The target is cytochrome c from Sneathiella.

Target sequence: MKVMLTKTAVAMLAGAALFMGIATAHSESTGNAEADFRIAEMKKLGMNMGAIGKVAKGEMSYSDSLNDNAMQIAEIAANMGKLFPEGSGVEASRAKPEIWTEKDAFQKDIENLQAAATQLVAAVKTGDQAMIGAALKETGGTCGACHKQFRKPKD

Starting binder: DDYDDVELMFYEMARDSYRDNPDSLSPETREKVSRALDAYEKNGIRGFFRVISLDDLAEVFIA

In silico complex, binder last:
Amino acid sequence: MKVMLTKTAVAMLAGAALFMGIATAHSESTGNAEADFRIAEMKKLGMNMGAIGKVAKGEMSYSDSLNDNAMQIAEIAANMGKLFPEGSGVEASRAKPEIWTEKDAFQKDIENLQAAATQLVAAVKTGDQAMIGAALKETGGTCGACHKQFRKPKD
Amino acid sequence: DDYDDVELMFYEMARDSYRDNPDSLSPETREKVSRALDAYEKNGIRGFFRVISLDDLAEVFIA
Repeated sequence: MKVMLTKTAVAMLAGAALFMGIATAHSESTGNAEADFRIAEMKKLGMNMGAIGKVAKGEMSYSDSLNDNAMQIAEIAANMGKLFPEGSGVEASRAKPEIWTEKDAFQKDIENLQAAATQLVAAVKTGDQAMIGAALKETGGTCGACHKQFRKPKD
Repeated sequence: DDYDDVELMFYEMARDSYRDNPDSLSPETREKVSRALDAYEKNGIRGFFRVISLDDLAEVFIA
């Protein structure tokens, strides 16, 4: 009875110290937790776009794991509006205030992304390299259109 | 065809990110993109992708 508690306490302390020592800080902080989360999710989206792009270019063979990549893009797209809460438009994040003042236009860009991501999931399911490439181009196009409207230039 | 369009899409995302929001890119990615854009000026889109790969371009999607 009493012996089980002491054994588990020792193991947890050792494991926690090792993981903290290995973690590298690759994320940059904007000073705003909501903006930092948005940046990480967009990077995750970009990693999935790149993985699918390698298959579309013929650099990698298709595998069923590509469906997981497409589903992650669709999940991020489905939650895209939640990534831009009011107050998360700090200077370091470069998000334009028009995201929060031109809500109808921003919502339309989100809906275009969501529709393209849905088509990408369907295209990846087919395993057809040409269909995957076309859907990926369309998805990237919706990302670029939103960026042109709602991402600040440097100056 | 669609294959070439995928490369163009990634190139445009990288060009726009570097021009418009370079601070969204980690210093390592920013430097690779800068060198790839220089290579684009000399050798076009094929020059760009000789310097940088799709694995390097995740951050160009940061909004």

Every structure and outcome below is a model's prediction, plausible but never measured in the lab.

Problem: The binder's D55 sits in its last helix and forms a salt bridge with the target's K54. Is D55E predicted to be a better binder, a worse one, or equivalent?

Solution: Far worse. The model cannot place this variant on the target with any confidence. Glutamate keeps the charge and adds one carbon, so reach may matter here, though there is no reliable structure to check. The starting design remains the incumbent.

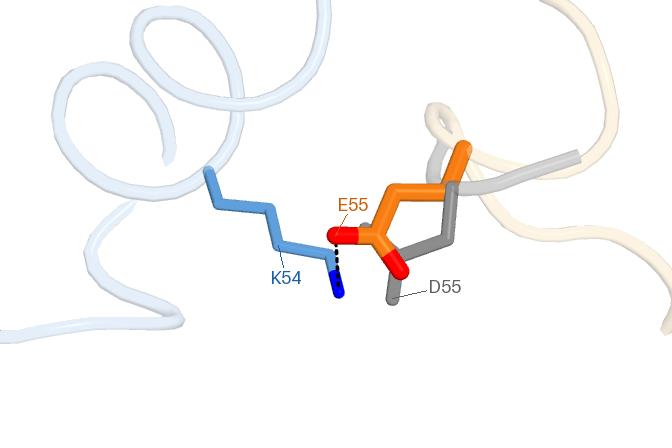
D55E beside the target's K54, with the old side chain in gray, the new one in orange and target residues in blue. In every panel, a dashed line is a polar contact in that particular model; the text counts only contacts that most of the models share.

Problem: S26, in a binder loop, has no consistent contact with the target. What's the predicted binding outcome of S26T?

Solution: A large reduction, again without a dependable docked structure. The contacts offer no explanation, though threonine's branched side chain might disturb the loop's shape. S26 stays.

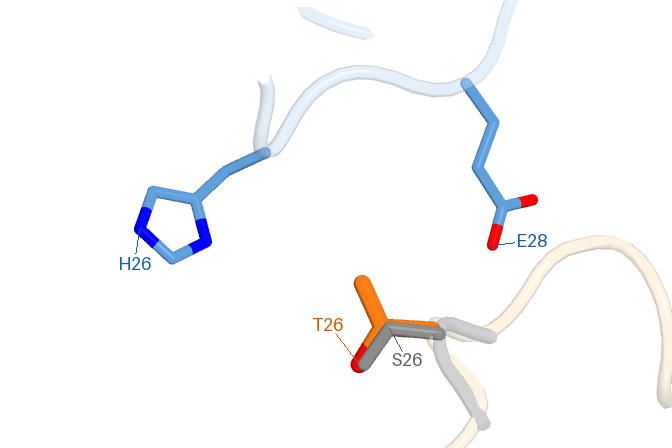
S26T, overlaid on the earlier design's pose, with the target's H26 and E28.

Problem: E7, in the binder's first helix, lies against the target's K57 and pairs with its charge. In the model, does E7Q tighten or loosen the complex?

Solution: It loosens it. Q7 still touches K57, but the salt bridge is gone, and the binder's A63 slips off the target's M42. With changes at both ends of the binder, the cause is unclear. The swap is dropped.

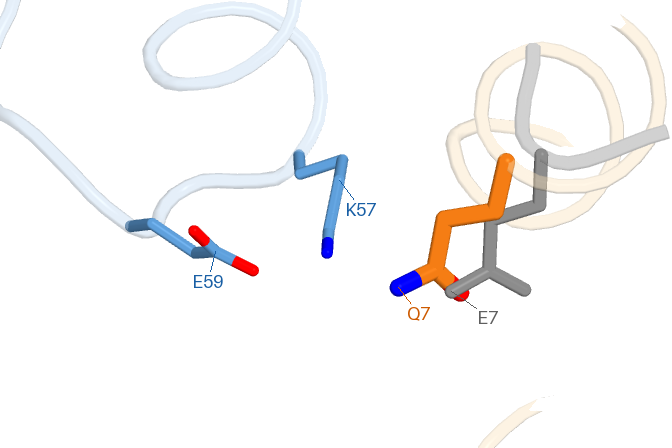
E7Q with the target's K57 and E59.

Problem: A63, the binder's C-terminal residue, touches only the target's M42. Evaluate A63M: is the prediction better, worse or equivalent?

Solution: Far better. M63 reaches the target's F84, F106, C146, H147, F150 and R151. The binder's F61 also gains a backbone hydrogen bond to H147, and its L54 now meets the target's G50. A long, flexible, nonpolar side chain probably fills an aromatic-lined pocket that alanine leaves empty. This variant becomes the incumbent.

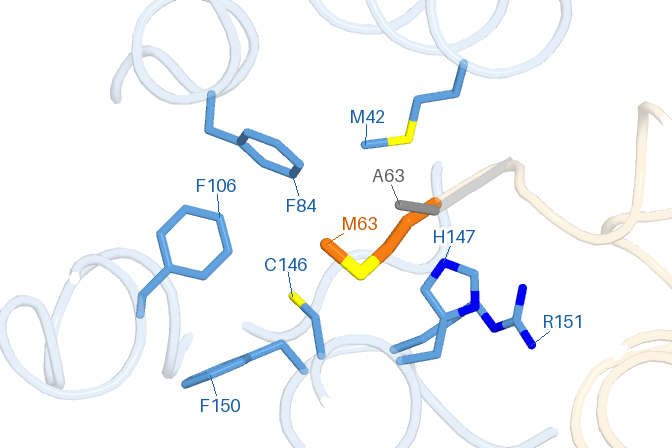
A63M among the target's M42, F84, F106, C146, H147, F150 and R151.

Problem: Y3, near the start of the binder's first helix, rests on the target's K57. What does Y3R do to predicted binding?

Solution: It improves it. R3 rests on the same lysine. Farther away, the binder's N21 gives up a hydrogen bond to the target's R94 and takes over from the binder's P22 in touching K154. None of this clearly explains the gain, although arginine might suit the acidic stretch of binder around it. The incumbent now carries A63M+Y3R.

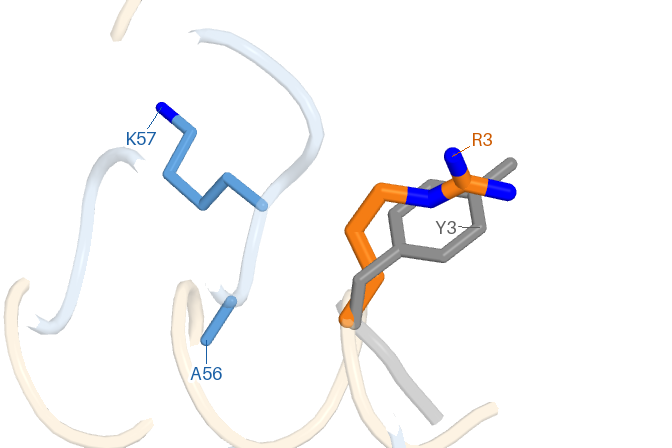
Y3R with the target's A56 and K57.

Problem: The binder's F10, also in the first helix, lies across the target's M49 and G50. Does F10Y make the modelled complex tighter or looser?

Solution: Looser. Y10 hydrogen-bonds to the backbone of M49 and G50, while the salt bridge from the binder's D5 to the target's K137 disappears, as does the contact between binder L54 and G50. Glycine leaves a flat patch that suits a plain ring, and making room for a hydroxyl probably costs more than the new bonds repay. F10 stays.

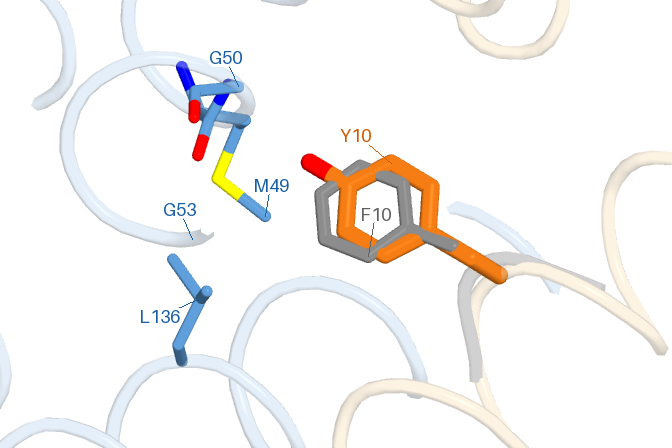
F10Y with the target's M49, G50, G53 and L136.

Problem: V60, in the binder's last helix, meets the target only through a backbone hydrogen bond to R151. Is V60F expected to bind better, worse or equally well?

Solution: Far worse. F60 keeps that bond, but the ring finds no target residue to touch. Among other shifts, the binder's F61 loses its hydrogen bond to H147, and its V6 leaves the target's L136. The extra bulk may disrupt the binder's own packing and so displace its neighbors. The incumbent stands.

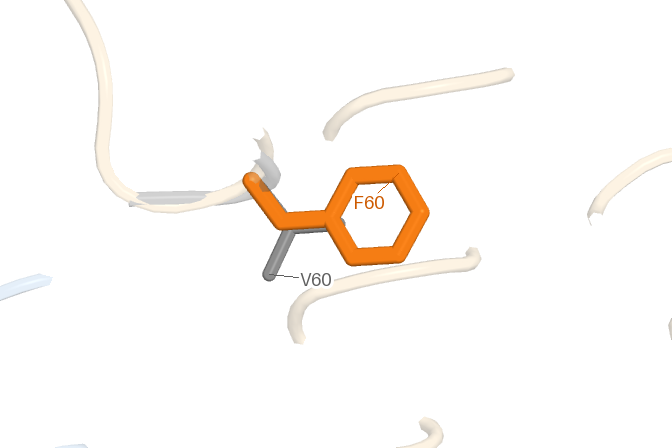
V60F, with no target residue near enough to be drawn.

Problem: The binder's L54, in the same helix, covers the target's G50, G53, K54 and K57. What's the predicted outcome of L54F?

Solution: No meaningful shift. F54 covers the same residues and extends to the target's E59. This surface of glycines and lysine stems seems open enough to accept either hydrophobic side chain without rewarding the larger one. L54 is kept.

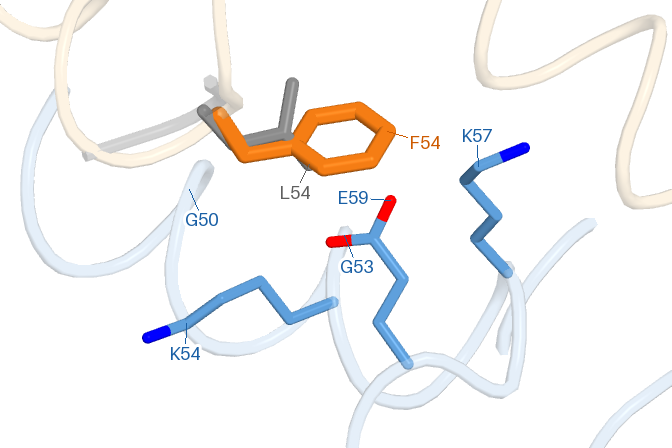
L54F against the target's G50, G53, K54, K57 and E59.

Problem: D5, in the binder's first helix, forms a salt bridge with the target's K137. In the model, does D5E tighten or loosen the complex?

Solution: Neither, as the modelled binding is about the same. E5 makes the same bridge, presumably because the flexible lysine can meet an acid of either length. The same swap was costly at binder position 55, so how conservative a change is depends on its setting. D5 stays.

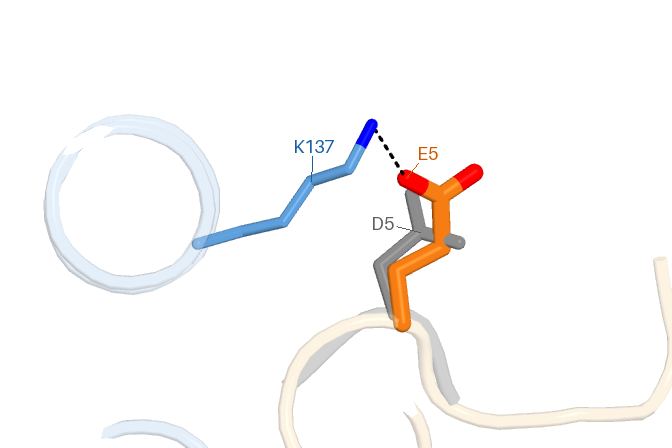
D5E beside the target's K137.

Problem: The incumbent's E7 still has its salt bridge to the target's K57. Evaluate E7L: better, worse or equivalent in the prediction?

Solution: Roughly equivalent. L7 lies against K57 with no charge to offer, and the binder's D2 and V6 lose touch with the target's A130 and L136, respectively. The bridge appears dispensable in this design, perhaps because leucine can lean on the lysine's hydrocarbon stem. The incumbent is unchanged.

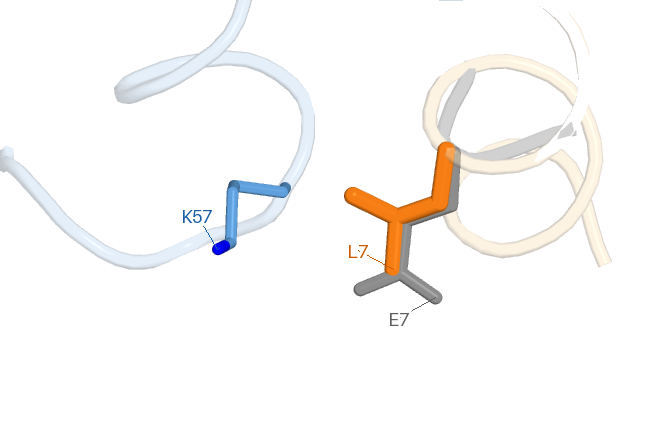
E7L beside the target's K57.

Problem: Back at binder position 10, the phenyl ring sits on the target's M49 and G50. What binding outcome is predicted for F10L?

Solution: A large reduction, with no binding arrangement the model trusts. Leucine is hydrophobic too, but shorter and not flat. Together with F10Y, this suggests that the patch favors both the shape and the nonpolar edge of phenylalanine, which stays.

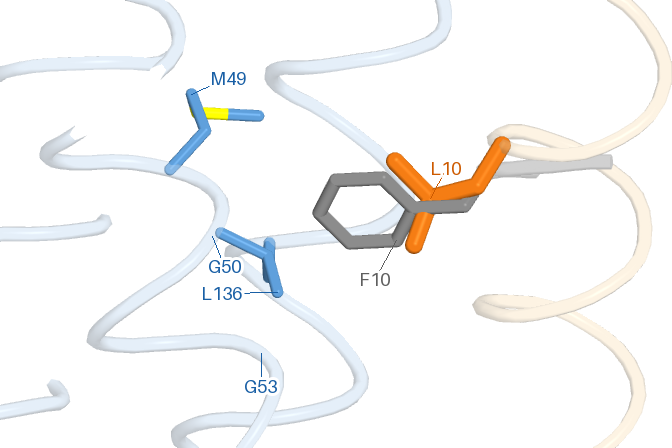
F10L with the target's M49, G50, G53 and L136.

Problem: The binder's E59, in its last helix, forms a salt bridge with the target's K43. Does E59R tighten or loosen the computed complex?

Solution: It loosens it. R59 still touches K43, which puts two positive charges close together, and the binder's neighboring V60 loses its backbone bond to R151. Trading attraction for repulsion is the likely cause. E59 is retained.

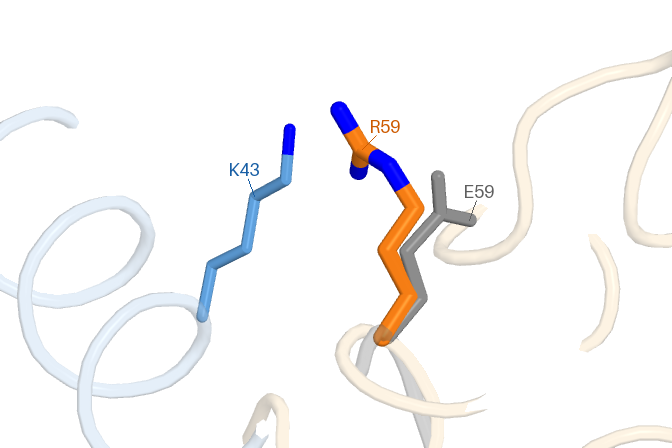
E59R beside the target's K43.

Problem: The binder's E7 likewise pairs with a target lysine, K57. Is E7R a better, worse or equivalent binder in the model?

Solution: About equivalent. R7 sits near the like charge of K57, but it also packs against that residue and hydrogen-bonds to its backbone, which may offset the repulsion. Since leucine and arginine both hold level, charge alone is unlikely to explain the earlier loss with glutamine. The incumbent keeps E7.

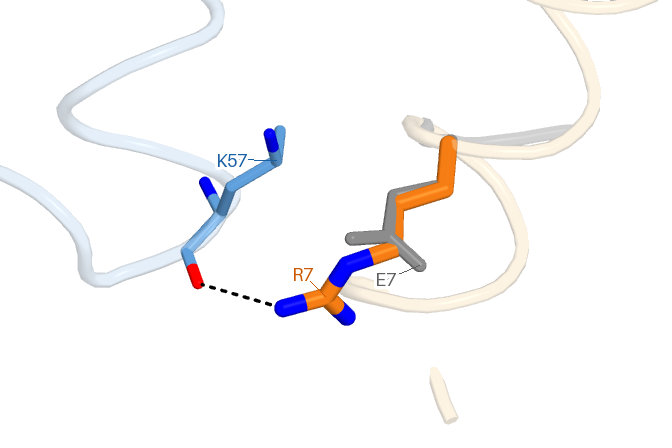
E7R beside the target's K57.

Problem: M9, in the binder's first helix, nestles against the target's L136, K137 and G140. What's the expected binding outcome of M9D?

Solution: A large reduction, and the model no longer settles on a credible complex. Despite the nearby lysine, a short, charged side chain probably cannot replace methionine's nonpolar cover over L136 and G140, and burying it would be costly. M9 stays.

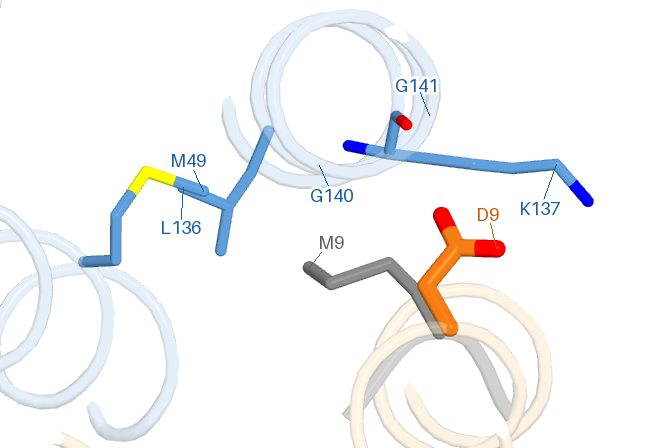
M9D with the target's M49, L136, K137, G140 and G141.

Problem: In the incumbent, the binder's terminal M63 contacts the target's M42, F84, F106, C146, H147, F150 and R151. Does M63Q tighten or loosen the modelled complex?

Solution: It loosens it. Q63 still touches M42, F84 and H147, and it hydrogen-bonds to H147 and the backbone of F150. However, it no longer packs against F106, C146, F150 or R151, and the binder's V60 loses its bond to R151. Glutamine is close to methionine in length, so the pocket seems to value nonpolar character as well as reach. M63 remains.

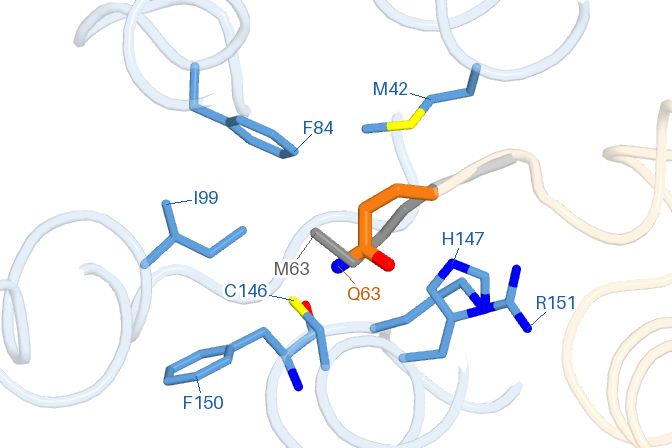
M63Q among the target's M42, F84, I99, C146, H147, F150 and R151.

Problem: F61, at the end of the binder's last helix, sits on the target's L45, G46, M49 and C143, with a backbone hydrogen bond to H147. Evaluate F61W: is predicted binding better, worse or equivalent?

Solution: Essentially equivalent. W61 keeps the hydrogen bond and most of the packing, trading L45 for G140. The site appears to have room for a larger aromatic ring but gains little from it. F61 is kept.

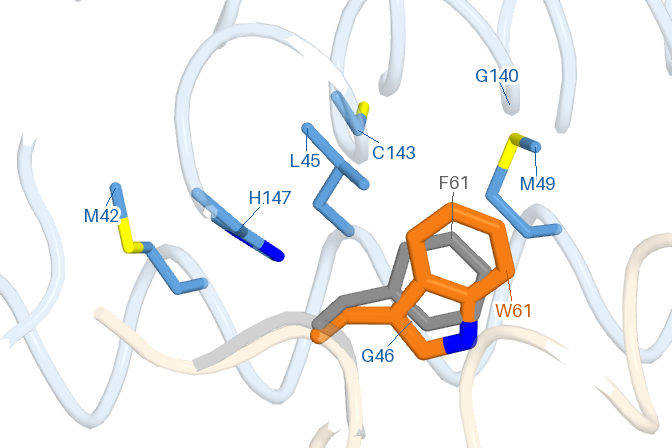
F61W among the target's M42, L45, G46, M49, G140, C143 and H147.

The best design overall is Y3R+A63M, which is predicted to bind far better than the starting design, through a confidently modelled interface.

Final binder: DDRDDVELMFYEMARDSYRDNPDSLSPETREKVSRALDAYEKNGIRGFFRVISLDDLAEVFIM

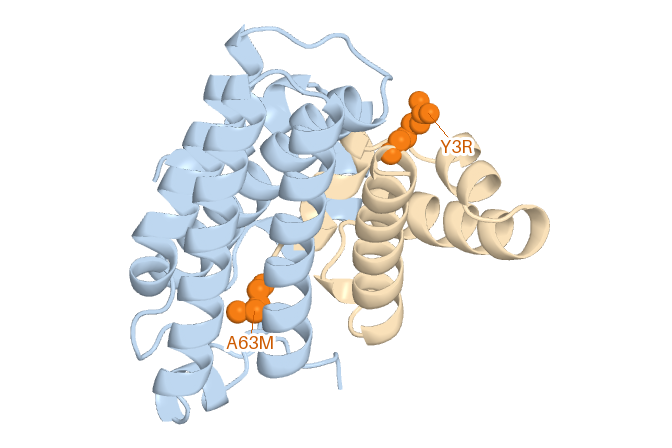
The final complex, with the target in pale blue, the binder in pale orange and the side chains changed by Y3R+A63M as orange spheres.

For this target, the predictions favor nonpolar anchors from the binder's first helix and C-terminal end. Position 63 wants a long hydrophobic side chain, such as methionine, in the pocket lined by the target's F84, F106 and F150. Position 10 favors phenylalanine over the target's M49 and G50, and position 9 favors methionine against L136 and G140. Position 61 accepts phenylalanine or tryptophan, and position 54 accepts leucine or phenylalanine.

Around those anchors, the model favors acids facing target lysines: aspartate specifically at 55 for K54, glutamate at 59 for K43, and either acid at 5 for K137. Near the target's K57, charge matching matters less. Position 7 tolerates glutamate, leucine or arginine, though glutamine fares worse, and arginine beats tyrosine at position 3 for reasons that remain unclear.

The predictions argue against polar replacements at 9, 10 and 63, even where they add hydrogen bonds, and against leucine at 10 or a positive charge at 59. They also favor leaving the binder's S26 and V60 alone, since a side chain with no steady hold on the target can still be costly to change.